A phenylalanine in a loop of the target lay against both interface helices of a 90-residue minibinder. The target was Pre-mRNA-splicing factor Syf1/CRNKL1-like C-terminal HAT-repeats domain-containing protein, possibly a single domain of it. Nothing here was measured; every structure and every effect on binding was predicted.

Target sequence: ALYEELIANDIDRTREVYKSCVSIIPHSQFTFAKVWLLYAQFEIRQKELATARKVLGTAIGKCPKLKLFKGYIELELQLREFDRCRKIYEKYLEYDPGNSITWIKYAELEAILGNVDRSRAIYHLAINQPLMDMPEVLWKSFIDFETEQRV

Starting binder: GEEEKKEAKESIKEFKEDIKSFVRWAKRVIKNSPKGSTDKKYVKSIKKAVKDLKEIYKLEVKLFKEDFGDDDIDDDFDDDDDLDDLDDDD

A model of the two together, with the target as the first chain:
Amino acid sequence: ALYEELIANDIDRTREVYKSCVSIIPHSQFTFAKVWLLYAQFEIRQKELATARKVLGTAIGKCPKLKLFKGYIELELQLREFDRCRKIYEKYLEYDPGNSITWIKYAELEAILGNVDRSRAIYHLAINQPLMDMPEVLWKSFIDFETEQRV
Amino acid sequence: GEEEKKEAKESIKEFKEDIKSFVRWAKRVIKNSPKGSTDKKYVKSIKKAVKDLKEIYKLEVKLFKEDFGDDDIDDDFDDDDDLDDLDDDD
């Protein structure tokens, strides 16, 4: 079986393993984003959506790392909770406004949803940030976006 | 694809290094722990967490090989990454 941790006999044991690990790890010293993401993914497989959201919210509070924000956004995208995705993107970008890839992914989400004006507004906010980690990547994405629009 | 494989492989390597760092921290805590009943329970919890993290890592390597085929990713840890050889545990 590919996911032996999902066998009914082992579900409670597996949950206890994740709970124990995240409770013992000194999160101020270790960025164990992978453990938090695996725990949330485990709870999603158990159809415990509310628990998975609590796990990721707790994780972000203890370790505000990009990898955790991405994992949370991916969860909410799979659930088609786009307003939640927007809030998570905006929360991270308040924390790390110089992250070009995150701005691009946020703008691309709105473009995919058909909200061209909102997508363009996000690109404008991004290019006006004072320090970008990869401004050339951001500008190329913006140019490609505008080229794809006929207006 | 190749990009997904590379990202997954790098993620697995990062996880292994995180576990190694946690083991080093755990060895210092256990070695410097004053002898007492509460510290003994805490030490057992740390040892269990190390064991559990290694098992999670082995599962991740197994899943990686199922998705992308055999690779040179090592699912094991060397003796320096082990807490079971400590002298004063129960």

That phenylalanine, target F32, met binder F15, D18 and F22 from helix 1 and L53 from helix 2. Helix 2 also ran along target V17, Y18, C21 and I24. Each round edited the running best, initially the starting binder.

## Round 1: I46L

For the binder carrying I46L, predicted association was favored over the starting design. Both side chains at this helix 2 position only grazed target I24, so direct contact did not explain the gain. Elsewhere, binder K48 reached target I24 and binder L53 reached target I25, suggesting that the helix had settled differently. I46L was carried forward.

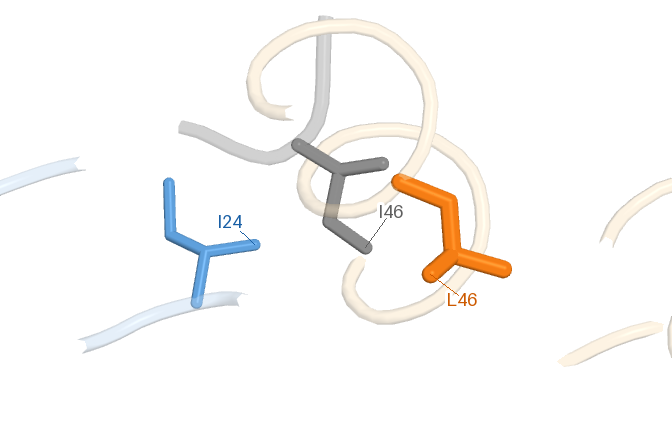
I46L beside target I24, with the old side chain gray, the new one orange and target residues blue. Each close-up shows one of several predicted models, with close polar atoms joined by dashes; the text follows the consensus of the predictions, so the two can differ.

## Round 2: L63E

Next came L63E, which hurt predicted binding. The leucine on helix 2 had skimmed target R45; the glutamate skimmed target L2 instead, in a shifted pose, without pairing with the arginine. Binder S11 also lost its hydrogen bond to target K34. The edit was dropped.

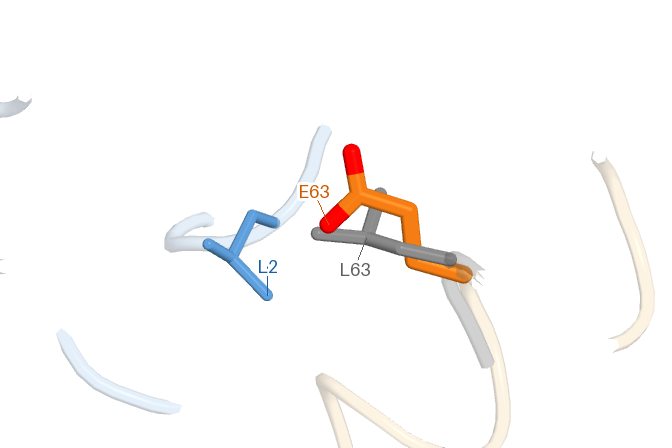
L63E with target L2, the old binder laid onto the new pose.

## Round 3: D52V

D52V, when placed in the running best, shifted modelled binding unfavorably. The aspartate on helix 2 had rested against target V17 and C21 and hydrogen-bonded to target S20. Valine kept only C21, and its short, nonpolar side chain probably could not make up for the lost contacts. D52 stayed.

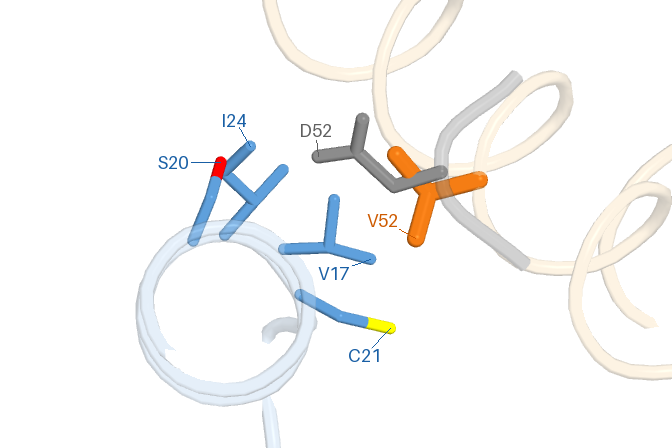
D52V with target V17, S20, C21 and I24.

## Round 4: L46V+K48V+L59Y

L46V+K48V+L59Y was predicted to weaken binding. On helix 2, position 46 stayed marginal, V48 lost the lysine's contact with target I24, and Y59 lost the leucine's contact with target T14. Valine may have been too short and tyrosine awkwardly shaped, but their effects could not be separated. None was kept.

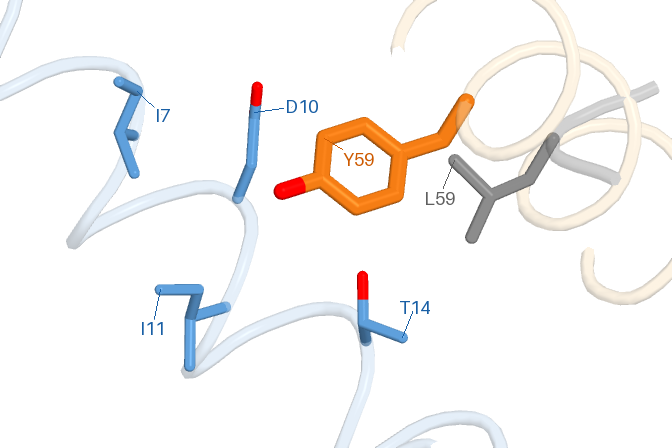
L59Y with target I7, D10, I11 and T14.

## Round 5: F15Q+E55L+E60K

With F15Q+E55L+E60K, the target was expected to be held far more weakly. Q15 on helix 1 lost target F32, and L55 on helix 2 traded a salt bridge with target R13 for contact with target L6. Binder E60 had engaged target Y18, L38 and R45, whereas K60 put a positive charge near target K34. The pose shifted, plausibly from losing both nonpolar contact and charge pairing. The set was discarded.

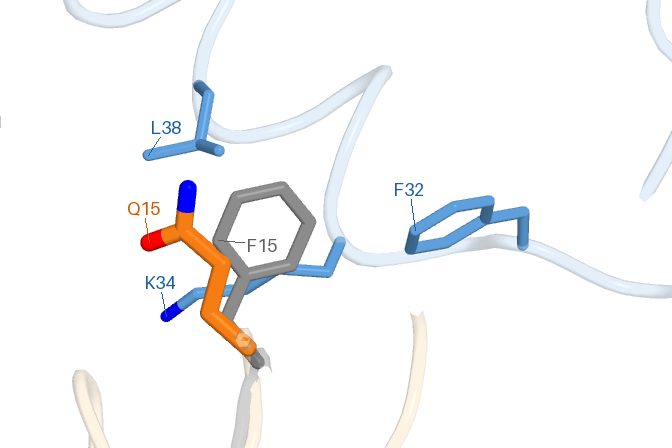
F15Q with target F32, K34 and L38.

## Round 6: S11L+S45Y+L46P

Next to the running best, the S11L+S45Y+L46P variant was predicted to bind worse. L11 on helix 1 replaced a hydrogen bond to target K34 with nonpolar contact. Binder Y45 leaned more fully on target I24, while P46 lost touch with it. Proline may have strained helix 2, though it was not tested alone. All three were dropped.

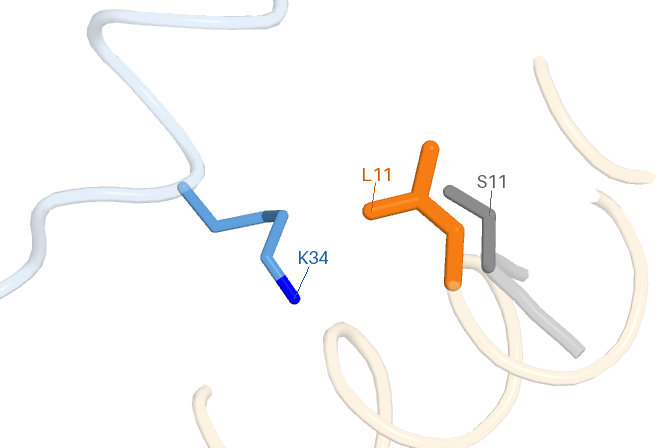
S11L beside target K34.

## Round 7: L63R

For the binder carrying L63R, computed association was favored over the running best. Where leucine had hardly reached target R45, arginine lay against it. Like charges normally repel, but arginines can stack their flat ends, and the added contact may have outweighed the repulsion. Although binder E60 lost its hydrogen bond to target Y18, L63R joined I46L in the running best.

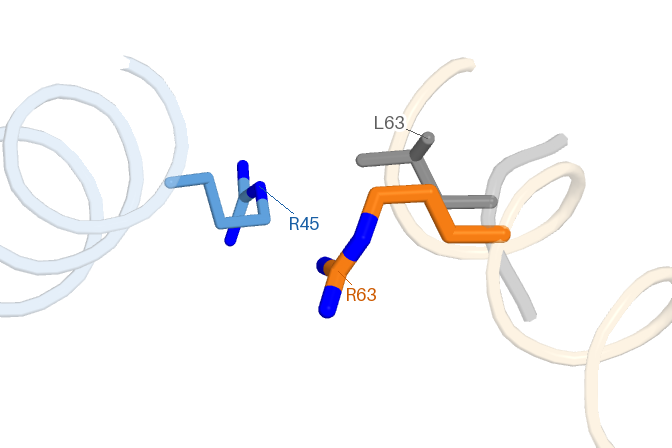
L63R beside target R45.

## Round 8: E14Y

Then came E14Y, which did not appreciably change predicted binding. The glutamate on helix 1 had formed a salt bridge with target K67, and tyrosine found no lasting partner. The bridge apparently contributed little, as is common for charge pairs exposed to water. E14 was retained.

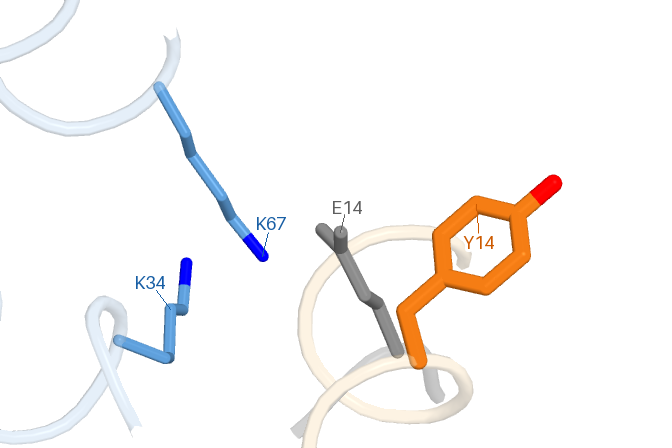
E14Y with target K34 and K67.

## Round 9: F22T

F22T, placed in the running best, shifted predicted binding sharply for the worse. The ring on helix 1 had spanned target I25, F30 and F32; threonine reached only F30. Binder F15 and I19 also lost target F32, suggesting that the large ring supported a whole nonpolar cluster. F22 stayed.

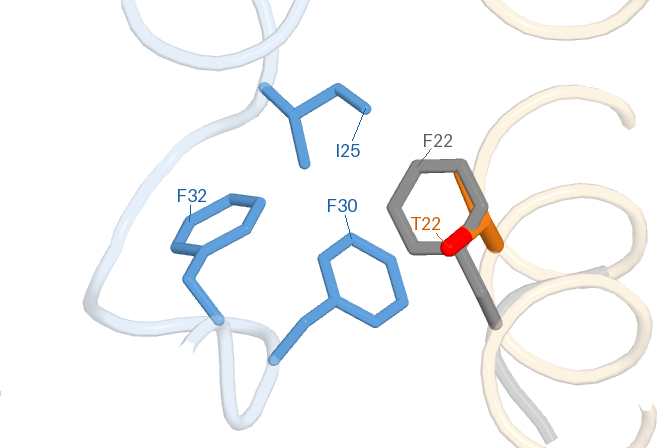
F22T with target I25, F30 and F32.

## Round 10: L53F+I56N+R63E

L53F+I56N+R63E was predicted to weaken binding greatly. On helix 2, F53 kept the leucine's partners, N56 left target V17 and Y18 for target L38, and E63 lost target R45. A polar amide facing nonpolar surface was one plausible cost, but no single edit could be blamed. The set was rejected.

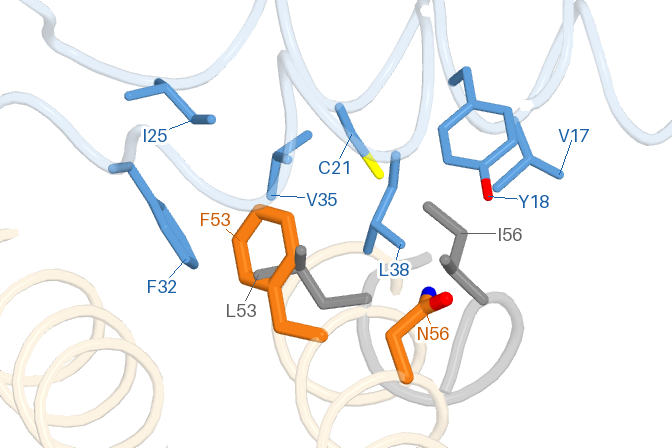
L53F+I56N with target V17, Y18, C21, I25, F32, V35 and L38.

## Round 11: F15L+D52Y+I56V

With F15L+D52Y+I56V, the target was expected to be held more tightly. Binder L15 kept target F32, K34 and L38 without needing a ring. Y52 lay across target S20 and C21, giving up the aspartate's hydrogen bond and its contact with target V17. V56 kept target Y18 and exchanged target V17 for C21. Binder F22 and Y42 also gained target P26, and binder E14 paired with target K34. The overall fit may have improved, and all three edits were carried forward with the credit shared.

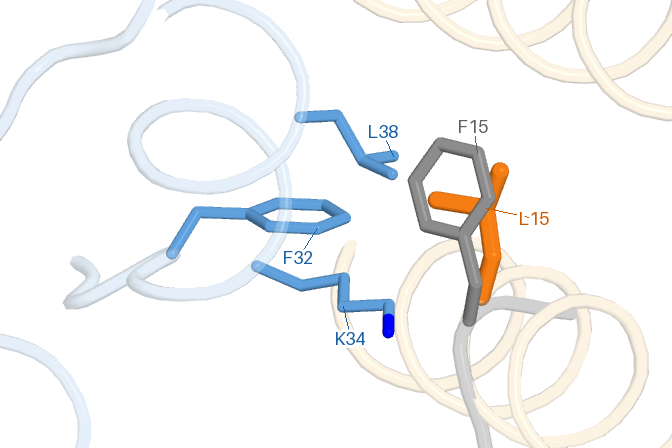
F15L with target F32, K34 and L38.

## Round 12: E60Q

Next to the running best, the E60Q variant was predicted to bind about equally well. Glutamine on helix 2 preserved both the hydrogen bond to target Y18 and the contact with target L38, so the negative charge seemed dispensable. E60 remained.

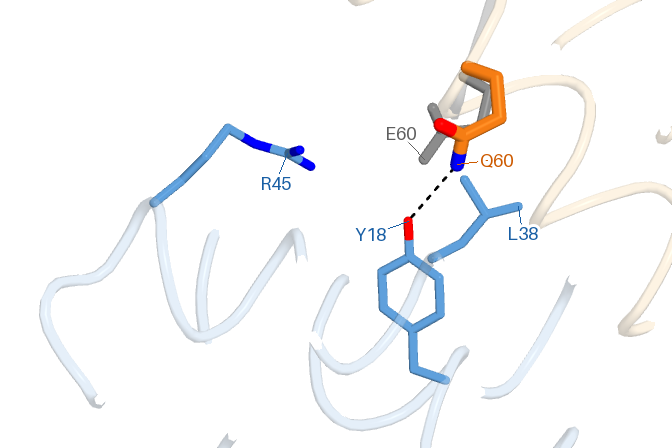
E60Q with target Y18, L38 and R45.

## Round 13: V56I

For the binder carrying V56I, modelled association was on par with the running best. Restoring isoleucine added target V17 to the contacts with target Y18 and C21, to no clear benefit. This suggested that the gain in round 11 owed more to F15L, D52Y or both. V56 was kept.

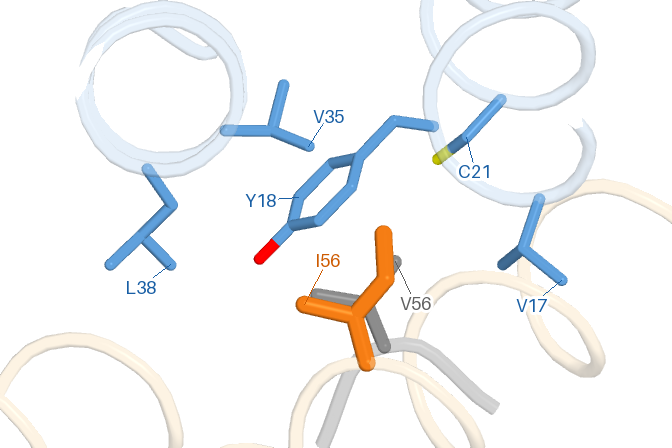
V56I with target V17, Y18, C21, V35 and L38.

## Round 14: F22Q

F22Q followed, and it hurt predicted binding severely. Glutamine still met target F30 and F32 but lost target P26, as did binder W25. A flexible amide was probably a poor substitute for a flat, nonpolar face among these rings. The edit was dropped.

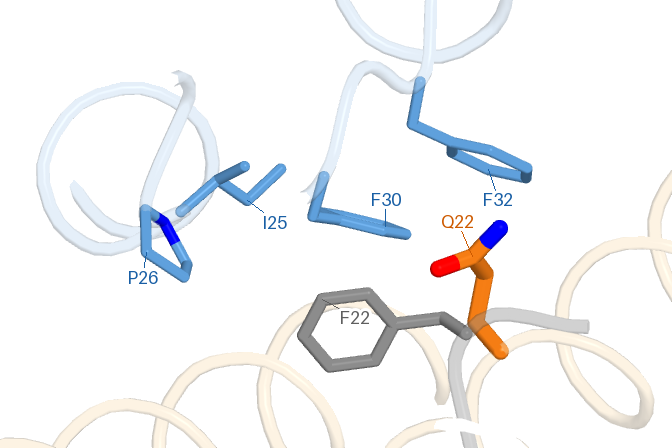
F22Q with target I25, P26, F30 and F32.

## Round 15: W25F

W25F, when placed in the running best, left computed binding about where it was. The smaller ring on helix 1 covered the same target residues, P26, Q29 and F30, so tryptophan's extra bulk appeared unnecessary. W25 stayed.

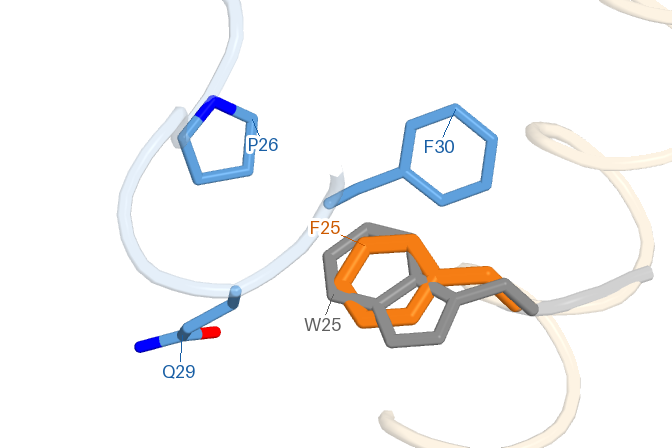
W25F with target P26, Q29 and F30.

## Round 16: S21A

S21A was predicted to leave binding essentially unchanged. Serine and alanine on helix 1 both just brushed target F30, and the hydroxyl seemed to add little. The edit was not adopted.

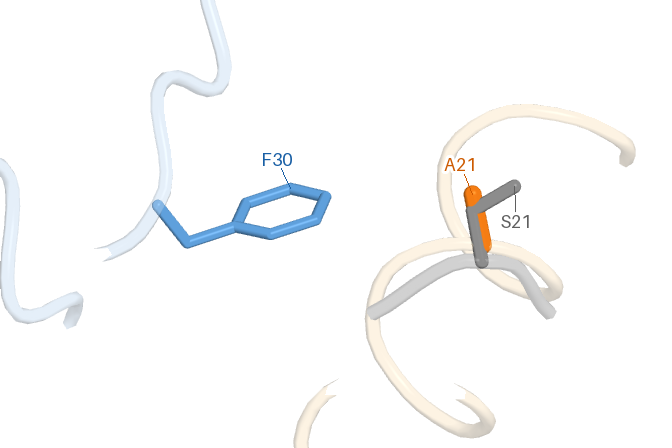
S21A beside target F30.

## Round 17: L15Y+F22L+L59I

With L15Y+F22L+L59I, the target was expected to be held far more weakly. Binder Y15 kept the same partners, L22 lost target P26, and I59 lost target V17. Earlier rounds made the missing ring at position 22 the likeliest cause, though the other edits could have contributed. None was kept.

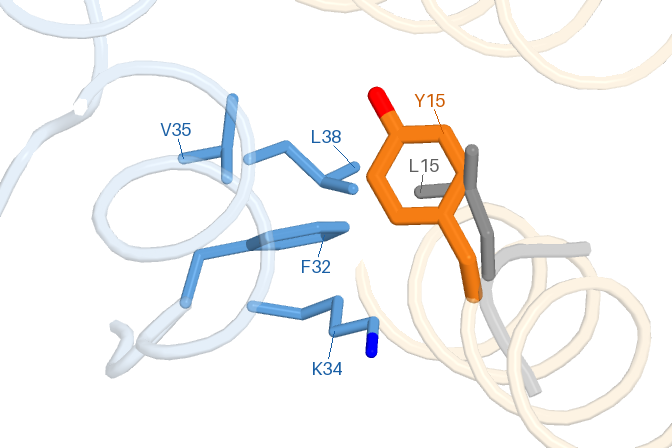
L15Y with target F32, K34, V35 and L38.

## Round 18: D18G+W25F+K62R

Next to the running best, the D18G+W25F+K62R variant was predicted to bind about equally well. G18 on helix 1 loosened its contact with target F32, which binder F22 also lost. F25 kept the tryptophan's partners, and R62 on helix 2 turned a glancing contact with target D10 into a salt bridge. The effects may have cancelled or all been small. The running best was unchanged.

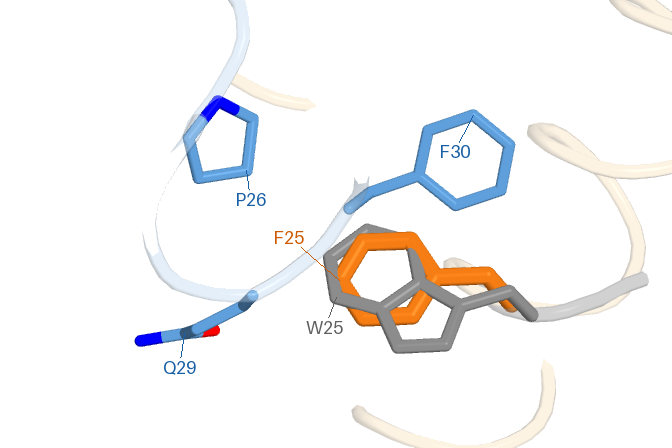
W25F with target P26, Q29 and F30.

## The design and the site

The best design overall came from round 11 and carried F15L+I46L+D52Y+I56V+L63R. It was predicted to bind far better than the start, with a confidently modelled interface.

Final binder: GEEEKKEAKESIKELKEDIKSFVRWAKRVIKNSPKGSTDKKYVKSLKKAVKYLKEVYKLEVKRFKEDFGDDDIDDDFDDDDDLDDLDDDD

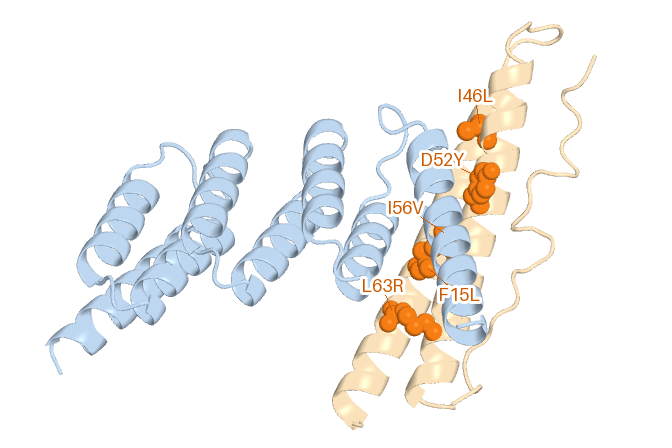
The final complex, with the target pale blue, the binder pale orange and side chains that differ from the start as orange spheres.

On helix 1, the predictions most clearly favored phenylalanine at binder position 22, facing target P26, F30 and F32. Around it they accepted tryptophan or phenylalanine at 25, and leucine or phenylalanine at 15 against target F32, K34 and L38. Binder positions 14 and 21 tolerated the replacements tried.

On helix 2, they favored leucine at 46 and arginine at 63, each supported by a single edit. The favored design covered target C21 and its neighbors with tyrosine at 52, leucine at 53 and valine at 56, where isoleucine served equally well. Glutamate or glutamine at 60 supplied a hydrogen bond to target Y18.

The predictions argued against small or polar residues at binder position 22, valine at 52 and glutamate at 63. With less certainty, because these appeared only alongside other edits, they also disfavored polar amides at 15 and 56, proline at 46 and lysine at 60.